# Reading the interface of a DUF2262 minibinder

The starting design is a 72-residue minibinder that lays its third strand alongside a strand of its target, a DUF2262 domain-containing protein from Flavobacteriales. All structures and binding effects here are inferred by computation, not observed.

Target: MKTKRNKHQVLTKFGEILFEEYEFQNEWIAKIPDDNYEISFIIENKIDWDLIKQIVEELIDKKKNLTEIAESVLIPFYKSIFNNEYQEREGYFELICIEIKKYDGNYENFKCEINLCFAIHSKTNFVMDPYATYSCTFLKEYYNYVLAKVEREI

Starting design: DNITLSADGDKVTIPRADIVKQILEFHKDGTITLTFTLKDGKKIEVTFDYEKLGDPFEPKDGEIKVKLKEAN

In silico complex, binder last:
């Protein structure tokens, strides 16, 4: 059987973003070309691509601020589990994916729930928590993103 | 290694190796729920006030000071 993924290109002010449909994961996934993370959203029967473009542009624009907020909570979250290992091992979090879990509205006025997924690393040769995924769920209400959930899962 | 949760003199100790999922939820009423899911599917839930969000935990020798909720 030929496996040919549906594709949709979104032209953003940050460049062209190619979404591919992954049926097994039930997601559209796009790799961000000048960075190491992906953006994804759930497969739906009808997709408002103008809305997706708006959400994606906003997430890329706010990525730095959102990751800074996430790290400010992830670091003490990690330390509560592993004590002072974070400082001793020169730990850092790498953004792997931004998942758009829920969204509603239109390109002019939308609400969304997003999940920032991270891996933890060490700047030394130490392997920190290698099988865990760390994530932070944000809710967009009006103009602001509010942190709603922090999660560690093996 | 273990995680120790304490409130009002009561302590709950959780082996790190048993933990497969940890969730910290921030609620609109100003409370925070921390949930641990263990290998056997058992869940341990604690609730505390997040007004100390600059460091939402005050760990002391691996101890997290929380307000414990009754769990089933």
């Amino acid at each position: 059987m030929k496996t040919k993924r549906n594709k949709h290109q979104v032209l953003t002010k940050f460049g062209e973003i190619l979404f591919e449909e992954y049926e097994f994961q039930n997601e559209w996934i796009a790799k961000i070309p000048d960075d190491n993370y992906e953006i994804s959203f759930i497969i739906e029967n009808k997709i408002d691509w103008d809305l997706i473009k708006q959400i994606v542009e906003e997430l890329i624009d706010k990525k730095k601020n959102l990751t800074e907020i996430a790290e400010s909570v992830l670091i003490p979250f990690y330390k509560s589990i592993f004590n002072n290992e974070y400082q001793e091992r020169e730990g850092y979090f790498e953004l792997i994916c931004i998942e758009i879990k829920k969204y509603d509205g239109n390109y002019e006025n939308f609400k969304c729930e997003i999940n920032l997924c991270f891996a933890i690393h060490s700047k030394t040769n130490f392997v920190m928590d290698p099988y865990a995924t760390y994530s932070c769920t944000f809710l967009k209400e009006y103009y602001n993103y509010v942190l709603a959930k922090v999660e560690r899962e093996i | 290694d273990n995680i120790t949760l304490s409130a009002d003199g009561d302590k709950v100790t959780i082996p790190r190796a048993d933990i497969v999922k940890q969730i910290l939820e921030f609620h609109k009423d100003g409370t925070i729920t921390l949930t641990f899911t263990l290998k056997d599917g058992k869940k341990i839930e604690v609730t505390f006030d997040y007004e100390k969000l600059g460091d939402p935990f005050e760990p002391k020798d691996g101890e997290i000071k929380v307000k414990l909720k009754e769990a089933n």

Binder V20, Q22, L24 and F26 form backbone hydrogen bonds with target I154, R152, V150 and A148. Beside this pairing, the binder's helix and nearby residues cover a target helix bearing P76, F77, S80 and I81. Throughout, residues numbered from S72 upward are the target's, and lower numbers are the binder's.

## The paired strand and neighbouring helix

The first candidate carries Q22V and P56V. Strand residue Q22 rests on target F77, I81 and R152, and helix residue P56 on P76. Would skipping it mean missing a better binder? Yes, it is predicted to bind far better, and both edits carry forward. V22 keeps F77, I81 and the backbone bond, while V56 merely grazes S80. Valine plausibly suits both the strand and this greasy patch, though the edits share the credit.

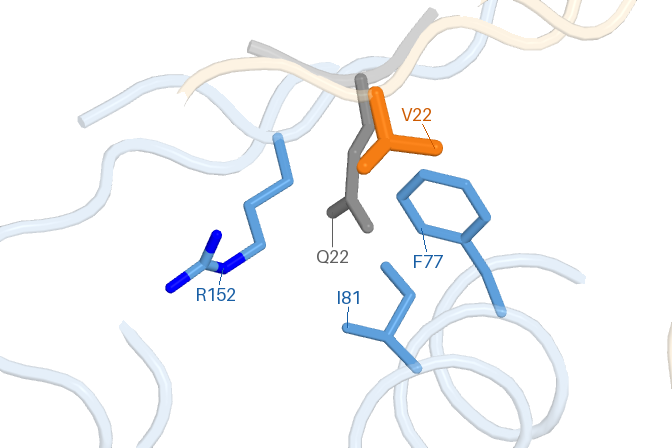
Q22V beside target F77, I81 and R152, with the old side chain gray, the new one orange and target residues blue. Throughout, dashed lines are the polar contacts of just the one model drawn; the text counts only contacts that most of the models share.

Next come G54Y in the helix and L68I in a loop, where neither original residue steadily touches the target. Which binds more tightly, this candidate or the best design so far? The best design so far, by prediction. Neither replacement reaches the target, and the contacts do not explain the decline.

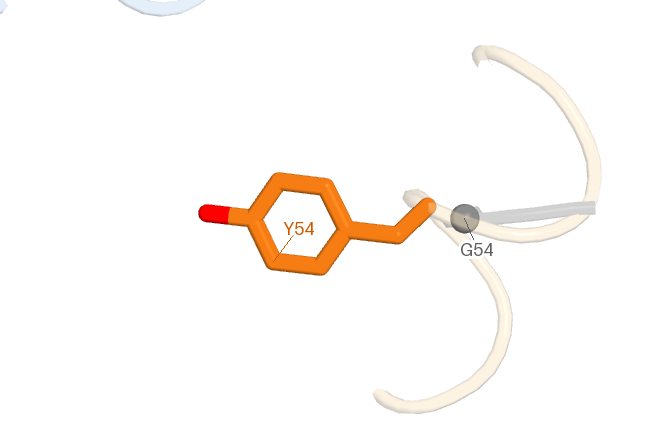
G54Y, with no target residue near enough to draw.

Now take K21R and F26L, both on the strand. K21 forms a salt bridge with target E151, and F26 lies against L147, A148 and V150. Is affinity likely to rise or fall? It is predicted to fall sharply. Arginine preserves the bridge, but leucine retains only A148, so lost hydrophobic coverage is the likelier cause.

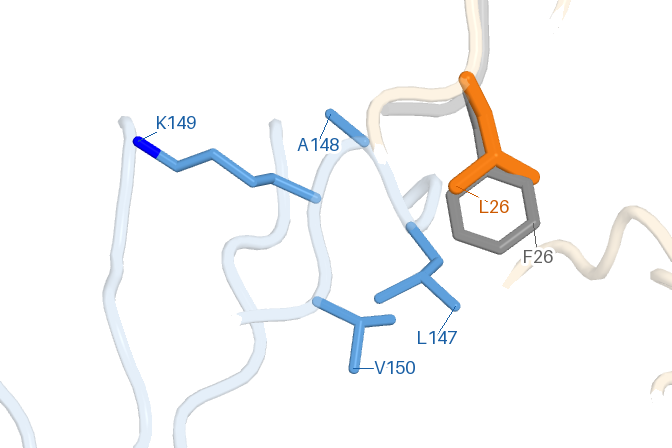
F26L beside target L147, A148, K149 and V150.

I3M changes a first-strand residue touching target I81, and F26Y adds a hydroxyl to the ring facing L147, A148 and V150. Is this a downgrade? Yes, a large predicted one. M3 still meets I81, but Y26 loses V150 and the binder shifts. The hydroxyl may fit this nonpolar site poorly.

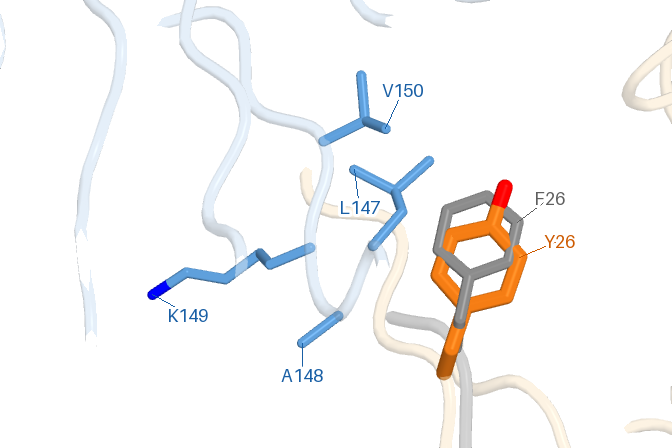
F26Y beside target L147, A148, K149 and V150.

Consider V22L, F26V, V56I and F57L together. V22 covers target F77 and I81, F26 sits by L147, V56 grazes S80, and F57 now covers V73, P76 and F77. Which way does binding move? Steeply downward, the model says, and the binder cannot be placed reliably. Reshaping so many hydrophobic side chains may spoil the fit, but none can be singled out.

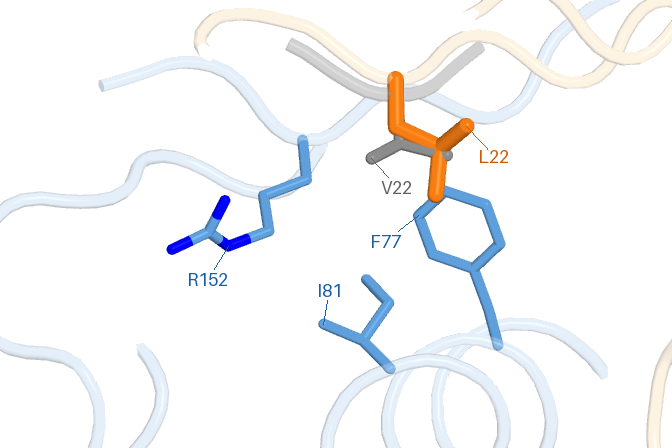
V22L beside target F77, I81 and R152.

L24F and E25K alter adjacent strand residues, which touch target F77 and K149 respectively. Is this a poorer binder? Yes, far poorer in prediction, with no dependable placement. The ring may crowd F77, and the new lysine may repel K149.

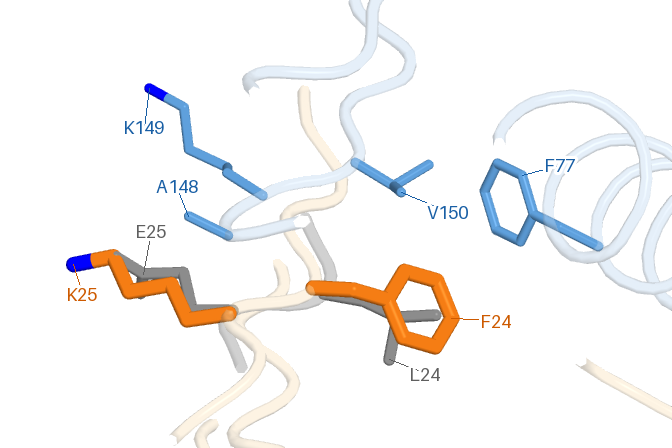
L24F and E25K beside target F77, A148, K149 and V150.

Another candidate combines R16E, V20A, L24F and F57L. Loop residue R16 hydrogen-bonds to the backbone of target I81, V20 pairs with I154, and L24 and F57 both meet F77. Would discarding it cost us a better binder? No, predicted binding drops heavily. E16 trades its hydrogen bond for a salt bridge with R152, and V22 loses I81. The other edited positions keep their partners, so weaker contact around I81 may contribute.

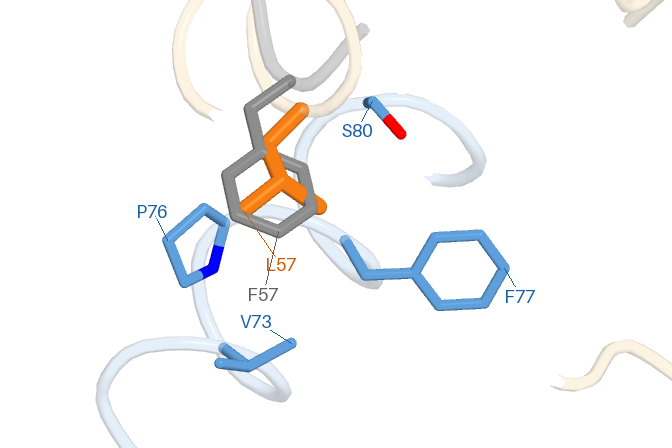
F57L beside target V73, P76, F77 and S80.

## The helix face and its surroundings

Now try T4I, G54Y, F57L and G62N. Of the original residues, only F57 steadily touches the target, at V73, P76 and F77. Does this candidate or the best design so far bind more tightly? The candidate is predicted to, and all four edits stay. Y54 hydrogen-bonds to S72 and leans on P76, L57 covers P76, F77 and S80, and loop residue N62 hydrogen-bonds to N83. I4 makes no steady contact.

G54Y and F57L each appeared earlier in losing candidates. Perhaps the smaller leucine lets the tyrosine reach the target helix, though nothing isolates that pairing.

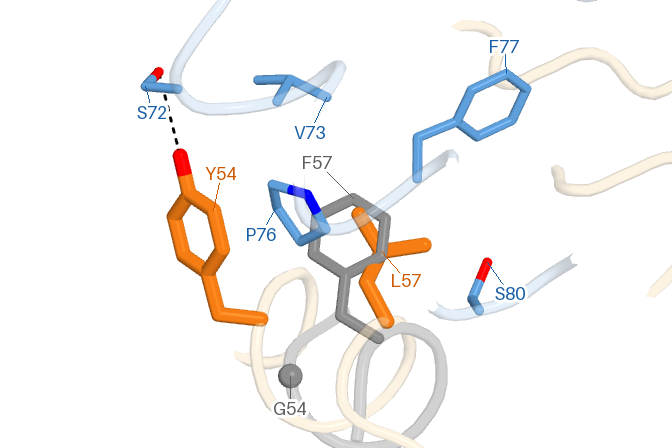
F57L and G54Y beside target S72, V73, P76, F77 and S80.

Take K21R, L24I, L57M and E58M. K21 now bridges to target E153, L24 touches F77 and V150, L57 spans P76 to S80, and E58 has no steady partner. Should we expect a gain or a loss? The prediction is a large loss. I24 loses V150, M57 loses S80, and Y54 leaves P76, while R21 bridges to E151 and M58 only brushes P76. Looser packing is a plausible cause.

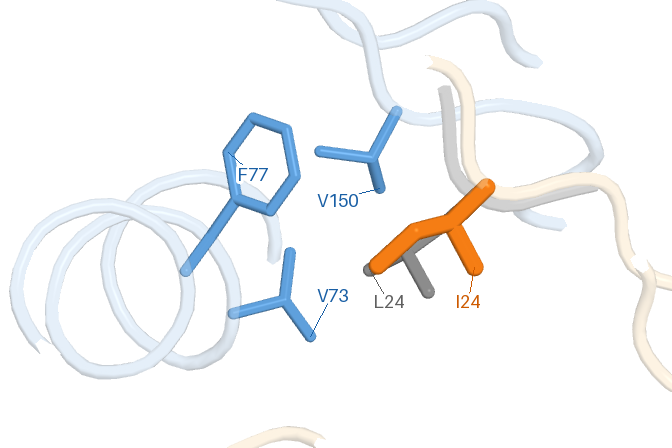
L24I beside target V73, F77 and V150.

I3F enlarges the residue on target I81, and N62L replaces the one bonded to N83. Is that a step down? Yes, according to the model. F3 adds S80, but L62 has no steady contact. Leucine's side chain cannot hydrogen-bond, which may matter at this polar edge.

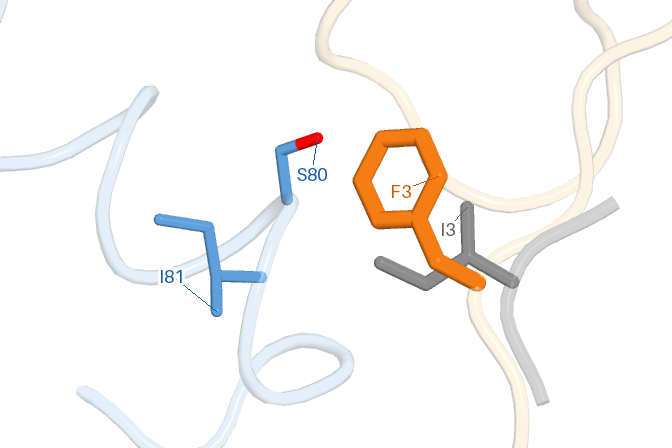
I3F beside target S80 and I81.

## Along the strand and its flanks

L24N and E25G replace the side chains against target F77 and V150, and against K149. Where does binding go? Far downward in prediction, with the placement left uncertain. Asparagine puts a polar group into a hydrophobic site, and glycine may loosen the strand.

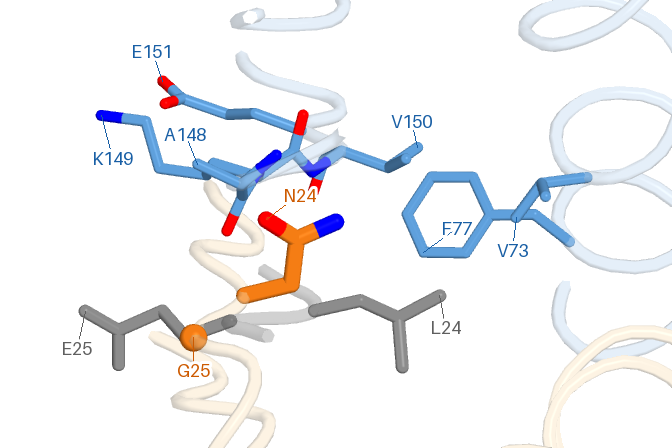
L24N and E25G, laid onto the earlier design's pose, beside target V73, F77, A148, K149, V150 and E151.

Next are K21Y, L24Y, E25Y and I64Q. The old residues respectively bridge to target E153, cover F77 and V150, touch K149 and graze S80. Does this candidate bind more poorly? Yes, much more poorly by prediction, and no trustworthy complex emerges. Crowding at position 24 and the loss of K21's charge are both possible reasons.

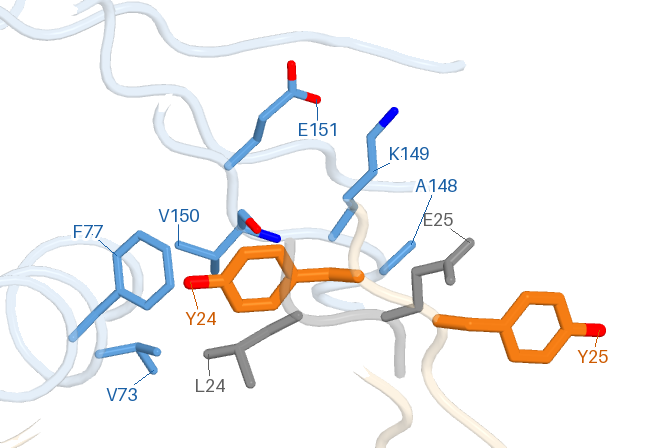
L24Y and E25Y, laid onto the earlier design's pose, beside target V73, F77, A148, K149, V150 and E151.

Consider V22I, Y54N, L57F and P59A. V22 meets target F77 and I81, Y54 holds S72 and P76, and L57 and P59 both touch S80. Would passing it over forfeit a better binder? No, predicted binding declines. I22 keeps its partners and F57 swaps S80 for V73, but N54 and A59 lose steady contact, probably weakening the hold on the target helix.

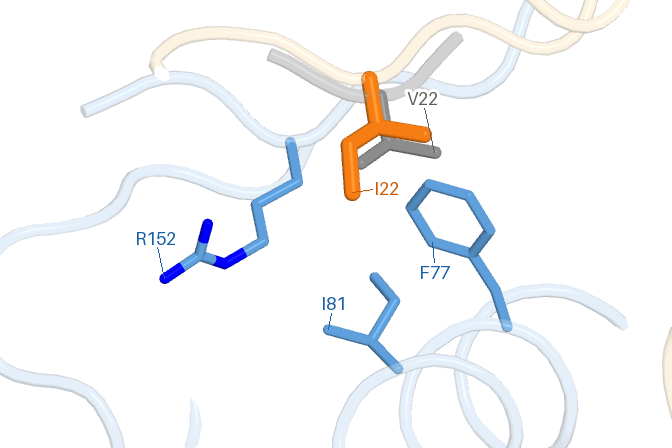
V22I beside target F77, I81 and R152.

I3S alters the contact with target I81, and V20M the residue paired with I154. Which is tighter, this candidate or the best design so far? Neither, as they are predicted to be about equal, so the edits are left behind. S3 hydrogen-bonds to I81's backbone and M20 adds packing on I154, but N62's bond to N83 disappears. These changes may cancel.

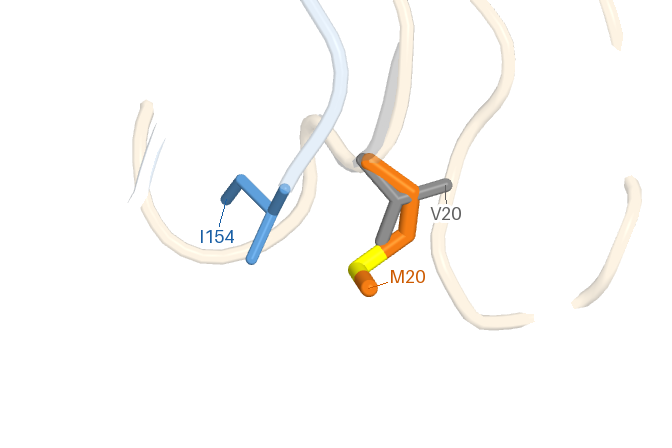
V20M beside target I154.

E25A shortens the residue on target K149, and K28Y replaces a loop residue that grazes E141. Is affinity gained or lost? It is expected to hold, and neither edit is kept. A25 just brushes A148, and Y28 brushes L139 and E141. Glutamate at position 25 seems dispensable.

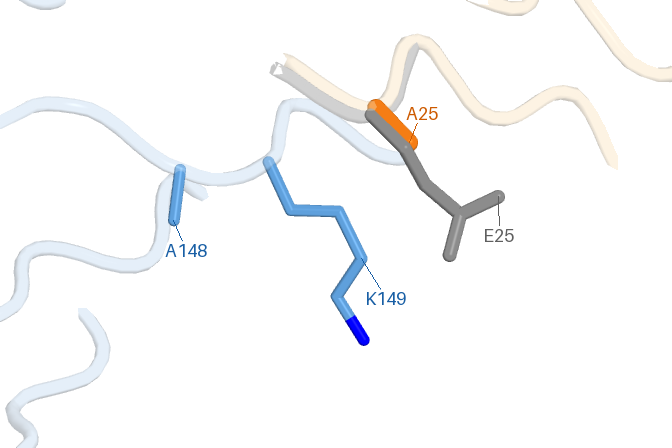
E25A beside target A148 and K149.

Now combine I19T, V22S, F26L and E58I. I19 skims target R152 and I154, V22 covers F77 and I81, F26 meets L147 and A148, and E58 has no steady contact. Is this a downgrade? Yes, a predicted one. The binder shifts, S22 loses I81, L24 loses V150 and L57 loses F77. Serine may be too small and polar for this patch, though F26L is also suspect.

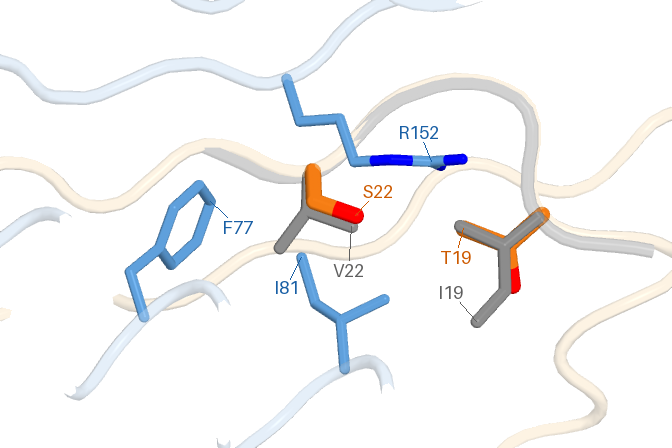
V22S and I19T beside target F77, I81 and R152.

E25W changes the residue on target K149, and D55E a helix residue without steady contact. In which direction does binding move? Upward, by prediction, and both edits are adopted. W25 lies against K149, while E55 still has no partner. A broad ring against lysine's long chain and positive charge could explain the gain, though D55E may contribute.

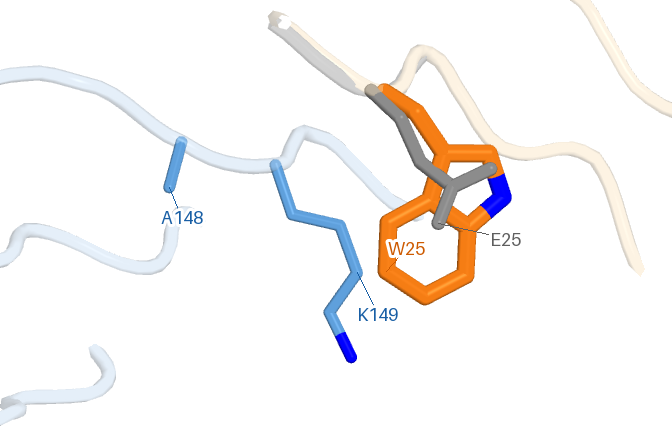
E25W beside target A148 and K149.

Take K21Y, V22Q, W25L and Y54I. K21 touches target E151 and E153, V22 covers F77 and I81, W25 rests on K149, and Y54 holds S72 and P76. Is this a poorer binder? Yes, far poorer in the model. Y21 hydrogen-bonds to E151, Q22 hydrogen-bonds to S80, and L25 keeps K149. However, I54 loses S72, I3 leaves I81, and V20 unpairs from I154. The new bonds apparently cannot offset these losses.

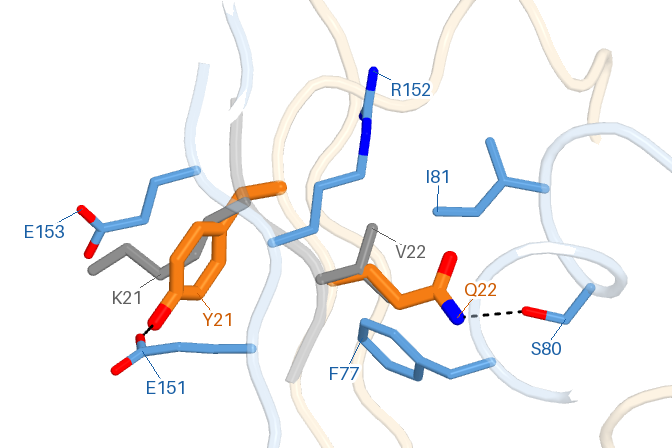
V22Q and K21Y beside target F77, S80, I81, E151, R152 and E153.

## What the target wants

The best design overall carries T4I, Q22V, E25W, G54Y, D55E, P56V, F57L and G62N. It is predicted to bind far better than the start, with a confidently modelled interface.

Final design: DNIILSADGDKVTIPRADIVKVILWFHKDGTITLTFTLKDGKKIEVTFDYEKLYEVLEPKDNEIKVKLKEAN

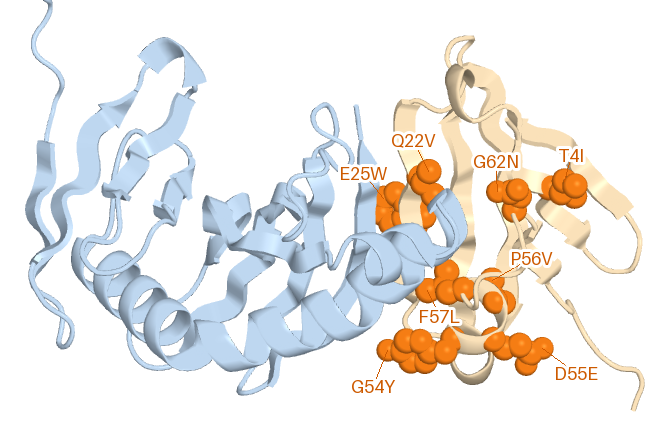
The final complex, with the target pale blue, the binder pale orange and side chains that differ from the start as orange spheres.

The predictions favor a binder strand paired with target A148 through I154, carrying closely fitted hydrophobic side chains: valine at 22 against F77 and I81, leucine at 24 against F77 and V150, and phenylalanine at 26 against L147 and A148. On the strand's other face, they favor lysine at 21 near E151 and E153, and tryptophan at 25 on K149. Along the target helix, they favor Y54 and L57 together, with P59 and a polar N62 near N83.

Positions 3, 20 and 28 appear more tolerant. The changes to avoid are larger, smaller or more polar residues at 24 and 26, and departures from V22 or K21. Every candidate making one fared worse in prediction, although always alongside other edits.